The target is an MmcQ/YjbR family DNA-binding protein from Bacillota, possibly just one domain of it. Its site is a patch of loops and neighboring strands, and the binder is an antibody Fv with a heavy chain (HC) and a light chain (LC), each numbered sequentially.

Target sequence: MNKKELAAHCLTQTGAREDYPFGPDPLVMKVASKMFALISDEGGFDNIALKCEPETAYLLRQQYAAVKPGYHLNKQHWNTVVMDGTVPDEEIRAMIDHSYALVARKLTRAEKQSLGL

Starting design: VH: EVQLVQSGAEVKKPGSSVKVSCKASGGDLSGYIVSWVRQAPGQGLEWMGGILAIFNNINYAQKFQGRVTITADESTSTAYMELSSLRSEDTAVYYCARENFKDGAYDSWGQGTLVTVSS VL: NFMLTQPHSVSESPGKTVTISCTRSSGSINEYYLYWYQQRPGSAPTTVIYRYDKRPSGVPDRFSGSIDSSSNSASLTISGLKTEDEADYYCQSESLYTNDEVFGGGTKLTVL

Predicted starting complex, target first:
Amino acid sequence: MNKKELAAHCLTQTGAREDYPFGPDPLVMKVASKMFALISDEGGFDNIALKCEPETAYLLRQQYAAVKPGYHLNKQHWNTVVMDGTVPDEEIRAMIDHSYALVARKLTRAEKQSLGL
Amino acid sequence: EVQLVQSGAEVKKPGSSVKVSCKASGGDLSGYIVSWVRQAPGQGLEWMGGILAIFNNINYAQKFQGRVTITADESTSTAYMELSSLRSEDTAVYYCARENFKDGAYDSWGQGTLVTVSS
Amino acid sequence: NFMLTQPHSVSESPGKTVTISCTRSSGSINEYYLYWYQQRPGSAPTTVIYRYDKRPSGVPDRFSGSIDSSSNSASLTISGLKTEDEADYYCQSESLYTNDEVFGGGTKLTVL
């Protein structure tokens, strides 16, 4: 997947929107006020930082060289996935869906109601 | 040009807490990480933790986990570091530094805050 | 966690060139950015090199950084040494497995 395809999948999530707090790169994907993905082309490959449960995040890093600790994010809860072709696209989509779910679960009742969640 | 201005020197007793402030002047903390680094007398630099204020994303050094609390108030452009259960070996100069999120460069350092822990 | 090892001290004459090494004990130096800081006596540190080899605005081009994958090390090179370069120099990088940012032990540069 490339940066465009990553962003397109993120935007299929209910209430997902783009944000640019750092300028045009990196792209931040948010639900309400919360970030669930950070998309960049740093290091010559497109990459996406995603929230993950700490044990799963660690296991994914052991399974895939392309899965690295989240750059400047909490490394227990965030992985960066490099789009070098070694992680299957279906797994990348599942990781996006999981990151969104983890973040959306922690929204306030008012935020969930306003988004139909 | 950003200047980071820290709170003044403090003398503390063992077992107490200290809270050091770090205010950005001529800029803000949005889109930056504020890191806390200490230096004991005659010793090297030691990273304590940092906060990406815009997302309230906080990292603590493993050594200080459970004793350090880092917060930020974007409306006042001020970051805080609180260290609890103070010991004599916590005597140090405590620095804050503003780190650019994209390139990791520290572009401004506070003047330092001397915390003396004496019995 | 990992360590960054620096020589305790180096010295050289004005106008000469000095190189300060920084060796990473574990994890590839190619995968985690490395930074260099200067601290003059009684002052806060300042950044002289970021991301291996880049200079912040205002840092003279006589300061340069490099890495060597075979020794898993970085180097700060200062050419045309000046007396104001007398300072402590620290390298810094991040942990592979924890949230820690780790500083080297520091190198005292004396300009004689």

At the outset, HC Phe55 and HC Phe101 rest against target Phe22 and nearby hydrophobic residues, while both chains meet the target loop from Tyr71 to Lys75. Every structure and verdict here comes from computation, with no affinity measured. Each step modifies the best design so far, called the reference.

Q: Does HC G31M with HC F101Y weaken or strengthen the binder's grip on the target?

A: It greatly weakens the predicted grip. In the reference, HC Gly31 only grazes target Phe22, whereas HC Phe101, in CDR-H3, nestles against target Phe22, Leu38 and His72 and hydrogen-bonds to that histidine through its backbone. The variant has no reliable placement. A hydroxyl may be unwelcome in this greasy spot, but the added methionine could also be responsible.

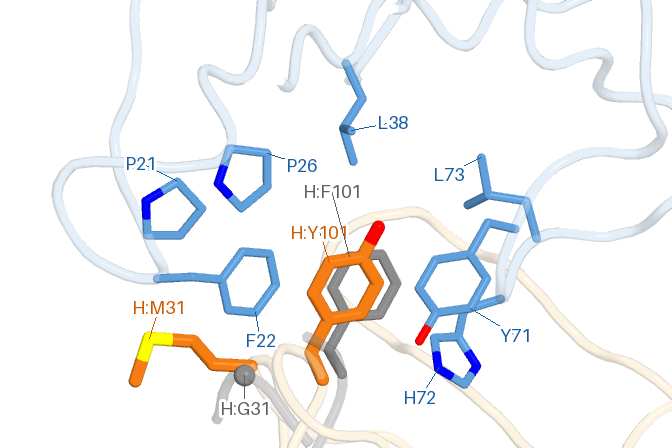
HC F101Y and HC G31M near target Phe22, Leu38 and His72, with old side chains gray, new ones orange and target residues blue. Each close-up shows one of several predicted models, with close polar atoms joined by dashes; some don't hold up in repeat predictions, and the text doesn't count them.

Q: What is the effect of HC F101L with LC T98S on affinity?

A: Predicted affinity decreases sharply, and no convincing complex emerges. LC Thr98 has only a faint contact with target Lys75 to lose, so suspicion falls on HC position 101, where leucine stays hydrophobic but lacks the flat ring. The pairing leaves that unproven.

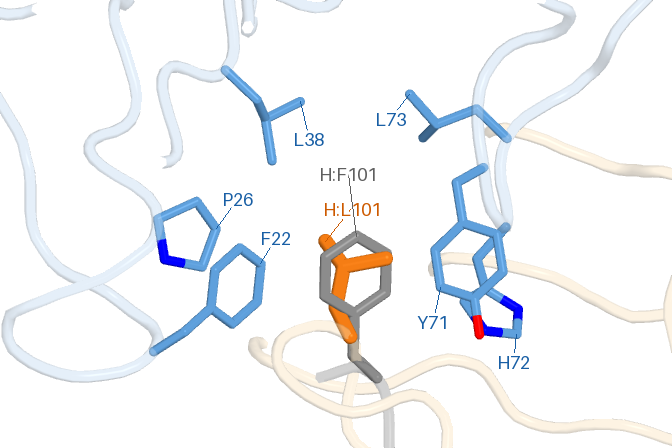
HC F101L beside target Phe22, Leu38 and His72.

Q: Is HC G104Y with LC L96H a gain or a loss for binding?

A: Seemingly a large loss, as modelled. HC Gly104 and LC Leu96 lightly brush target His72 and Pro69, respectively. With rings at both positions, the binder cannot be placed with confidence. Crowding where glycine leaves space is plausible, though the two changes are not separated here.

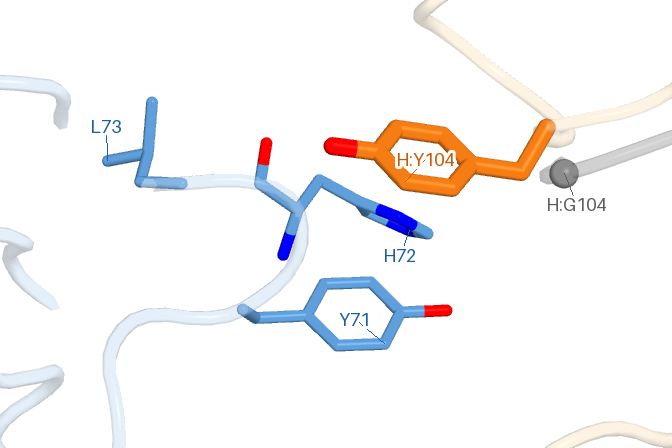
HC G104Y alongside target Tyr71, His72 and Leu73.

Q: What does LC Y32P with LC E94D do to affinity?

A: It raises predicted affinity, and both changes enter the reference. In CDR-L1, LC Tyr32 has no lasting contact, while proline just reaches target Tyr71. In CDR-L3, LC Glu94 forms a salt bridge with target Lys75, which the shorter aspartate trades for glancing contacts with target Tyr71 and His72. These contacts do not readily explain the gain, and neither change can claim it alone.

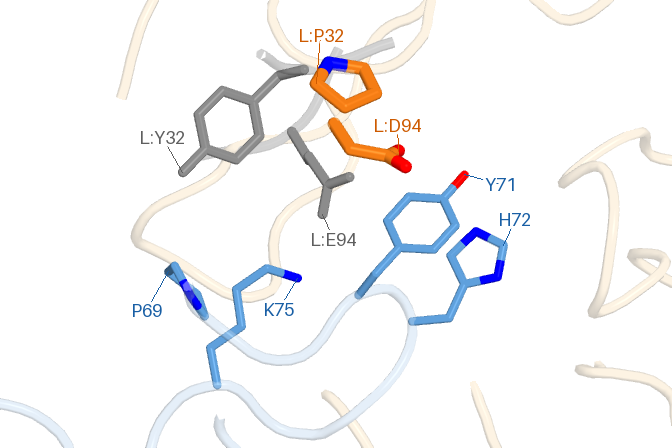
LC E94D and LC Y32P with target Tyr71, His72 and Lys75.

Q: Does HC E99R with HC G104Y loosen or tighten the grip?

A: It loosens the computed grip severely, leaving no trustworthy binding arrangement. In the reference, HC Glu99 hydrogen-bonds to target His72, which HC Gly104 skims. Reversing a charge and adding bulk around the same histidine may be more than this spot can accommodate.

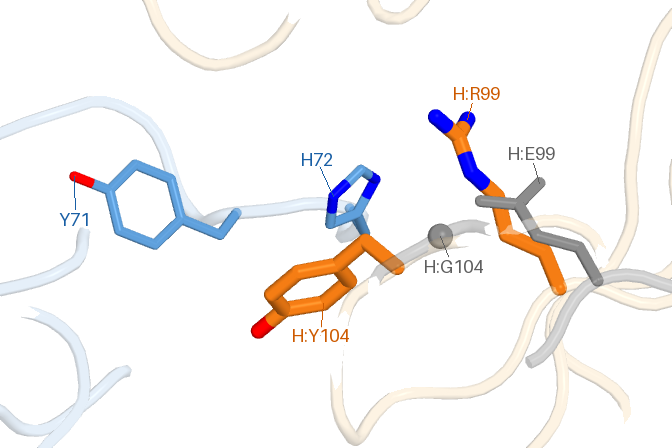
HC G104Y and HC E99R next to target Tyr71 and His72.

Q: How does HC N57Q with HC F101M affect affinity?

A: Affinity is predicted to fall steeply. HC Asn57, in CDR-H2, lies against target Leu73 and hydrogen-bonds to the backbone of target Asn74. Glutamine carries that amide one carbon farther out, while methionine replaces the HC Phe101 ring with a flexible chain. Either could spoil the fit, and the resulting complex is too uncertain to tell.

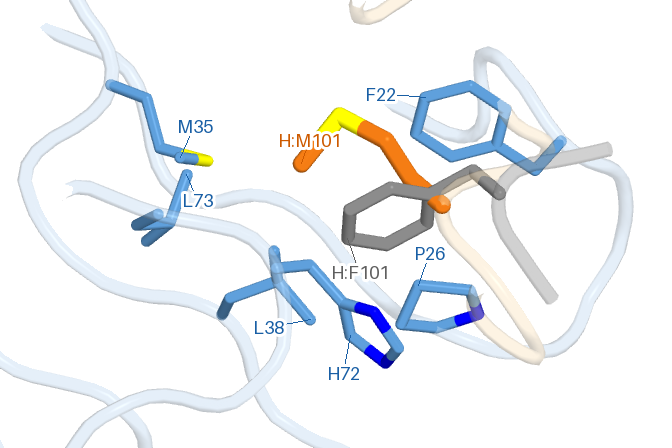
HC F101M among target Phe22, Leu38, His72 and Leu73.

Q: Would you call LC R51Y a gain or a loss?

A: A heavy loss, going by the prediction. LC Arg51, in CDR-L2, forms a salt bridge with target Glu42. Tyrosine has no positive charge to offer that carboxylate, and its rigid ring may also fit poorly. The variant finds no dependable position on the target.

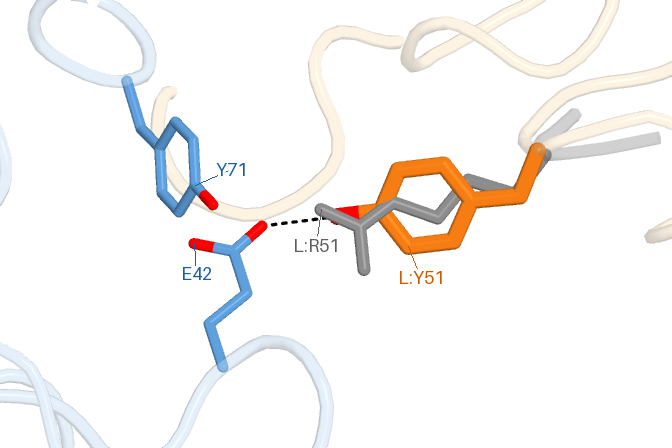
LC R51Y with target Glu42 and Tyr71.

Q: What does HC E99R alone do to affinity?

A: It lowers expected affinity drastically, again without a credible complex. Arginine is therefore damaging even without HC G104Y. The likely reason is that glutamate can accept a hydrogen bond from target His72, whereas arginine is a longer, positively charged donor.

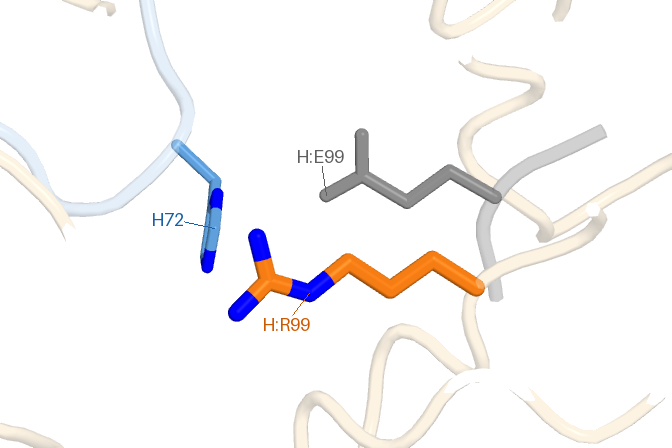
HC E99R beside target His72.

Q: Does HC F101M by itself weaken or strengthen the hold on the target?

A: It weakens the modelled hold greatly, so this change needs no help from HC N57Q to unsettle the complex. Being hydrophobic is apparently insufficient here. The surface formed by target Phe22, Leu38 and His72 seems to prefer the broad, rigid face of phenylalanine.

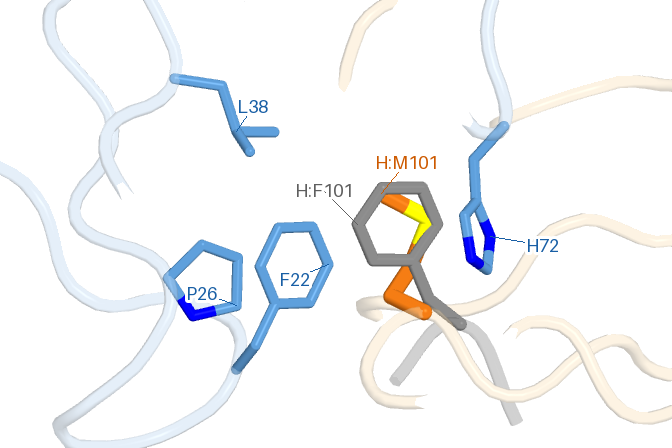
HC F101M near target Phe22, Pro26, Leu38 and His72.

Q: What effect does LC N99S have on affinity?

A: Computed affinity decreases by a wide margin. In the reference, LC Asn99 in CDR-L3 hydrogen-bonds to the backbone of target Lys75 and to target Gln76. Serine is also polar, but is probably too short to stand in for an amide that can donate and accept through separate atoms. Its own contacts cannot be reliably assigned.

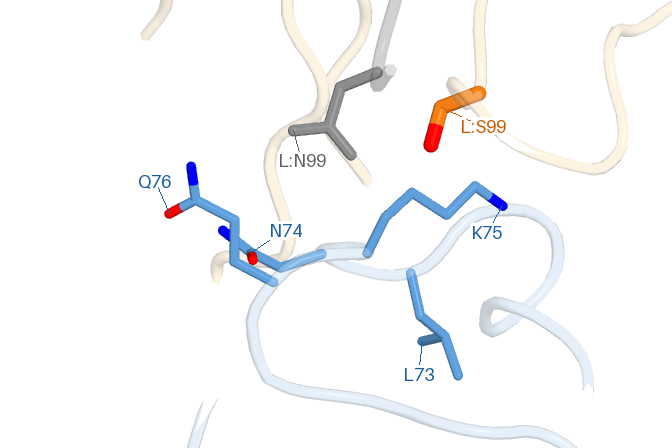
LC N99S alongside target Asn74, Lys75 and Gln76.

Q: Is the LC R51S variant a gain or a loss for binding?

A: Seemingly a loss in predicted binding. The salt bridge to target Glu42 disappears, and serine makes no consistent contact in its place. The setback is milder than with tyrosine, suggesting that losing the charge costs something and that an ill-fitting ring costs more.

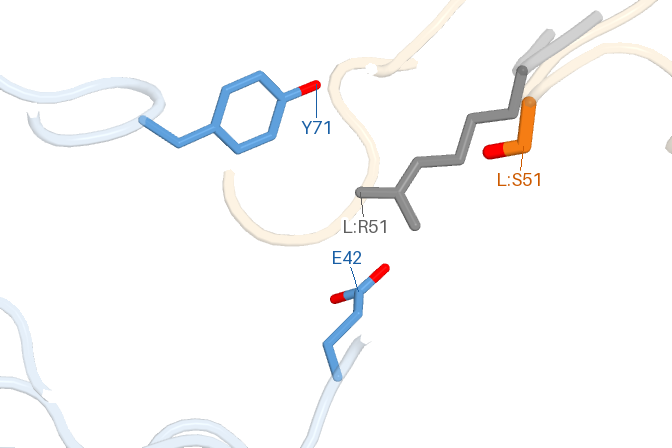
LC R51S near target Glu42 and Tyr71.

Q: What does HC I33H with HC F101P do to affinity?

A: It lowers predicted affinity a great deal, with no well-defined complex. HC Ile33, in CDR-H1, and HC Phe101 both press against target His72 in the reference. Histidine makes the former position more polar, while proline removes the latter's aromatic ring and constrains a backbone that hydrogen-bonds to the target. Both may contribute.

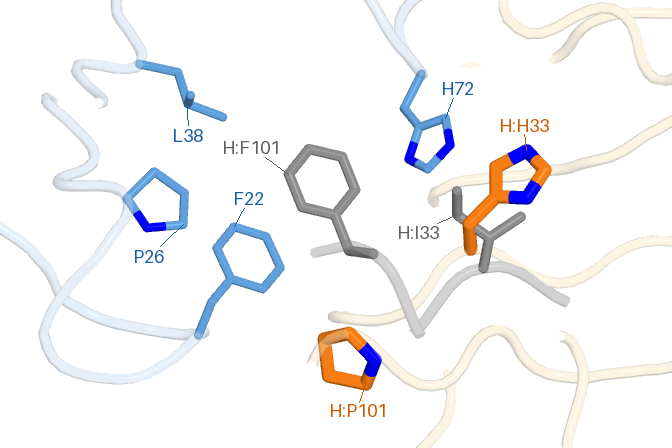
HC F101P and HC I33H, overlaid on the reference's pose, with target Phe22, Leu38 and His72.

Q: Does LC L96Y weaken or strengthen the grip?

A: It strengthens the predicted grip and joins the reference. Leucine at this CDR-L3 position only skirts target Pro69 and Lys75, but tyrosine settles against Pro69. Aromatic faces often pair well with proline rings, which may explain the benefit. Elsewhere, HC Asn57 gains packing against target Asn74, and the backbone of LC Ser95 gains a hydrogen bond to target Lys75.

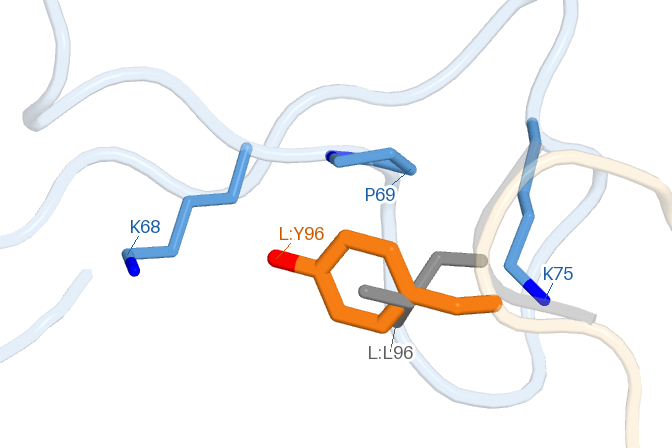
LC L96Y beside target Lys68, Pro69 and Lys75.

Q: How does HC N57E with LC E101R affect affinity?

A: Predicted affinity increases, and the reference takes on both changes. HC position 57 leaves target Leu73 and Asn74, giving up its hydrogen bond, and as glutamate lies against target Met35 and Trp78. LC Arg101 just touches target His72, where LC Glu101 has no stable contact.

Other contacts shift too. HC Leu52 now meets target Phe22, HC Phe55 adds target Pro21 and Lys30, and HC Phe101 loses its packing with target His72. A better-seated CDR-H2 could account for the gain, although neither change is tested alone.

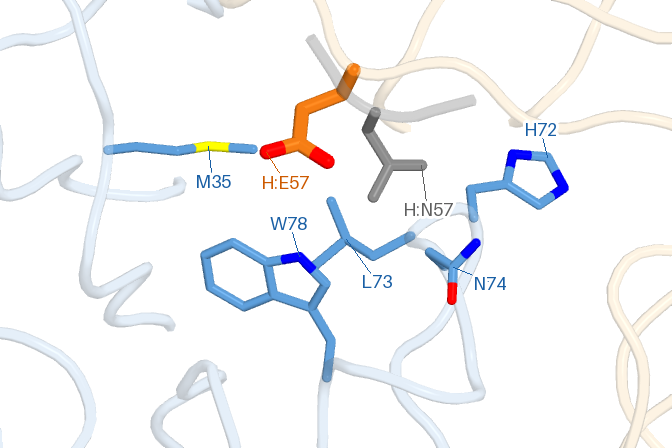
HC N57E among target Met35, Leu73, Asn74 and Trp78.

Q: Is HC G104Y on its own a gain or a loss?

A: Apparently a loss, as computed, so the reference keeps glycine. Tyrosine turns a faint contact with target His72 into packing against both Tyr71 and His72, yet the design fares worse. The contacts alone do not explain this, but the ring may disturb how neighboring binder residues meet that loop.

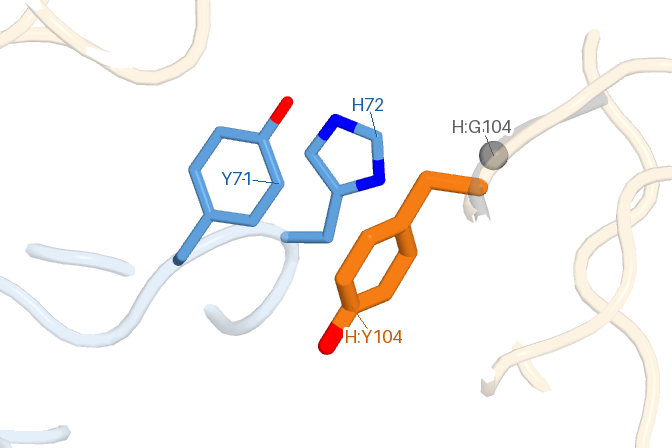
HC G104Y next to target Tyr71 and His72.

The best design overall carries HC N57E together with LC Y32P, E94D, L96Y and E101R. It is predicted to bind far better than the start, with moderate confidence in the modelled interface.

Final design: VH: EVQLVQSGAEVKKPGSSVKVSCKASGGDLSGYIVSWVRQAPGQGLEWMGGILAIFNEINYAQKFQGRVTITADESTSTAYMELSSLRSEDTAVYYCARENFKDGAYDSWGQGTLVTVSS VL: NFMLTQPHSVSESPGKTVTISCTRSSGSINEPYLYWYQQRPGSAPTTVIYRYDKRPSGVPDRFSGSIDSSSNSASLTISGLKTEDEADYYCQSDSYYTNDRVFGGGTKLTVL

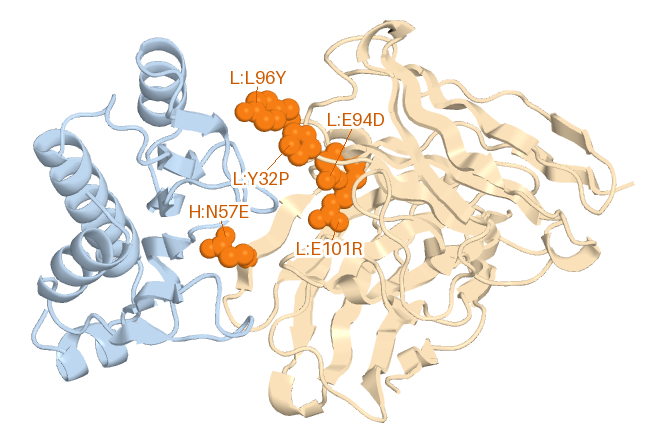
The whole final complex, with the target pale blue, the binder pale orange and side chains that differ from the start as orange spheres.

What does this target want from a binder? The predictions favor hydrophobic cover around target Phe22, supplied by HC Leu52, Phe55 and Phe101, with an aromatic ring preferred to methionine at that last position. They also favor well-matched polar partners: an acid at HC 99 for target His72, a positive charge at LC 51 for target Glu42, and an amide at LC 99 for target Lys75 and Gln76. Tyrosine at LC 96 suits target Pro69. HC Glu57, against target Met35 and Trp78, is supported only together with LC Arg101, as is LC Pro32 with LC Asp94, which ends up hydrogen-bonded to target His72.

The same predictions argue against replacing HC Phe101, reversing the charge at HC 99, removing it at LC 51, shortening LC Asn99, or putting a bulky ring in place of HC Gly104, even when that ring adds contacts.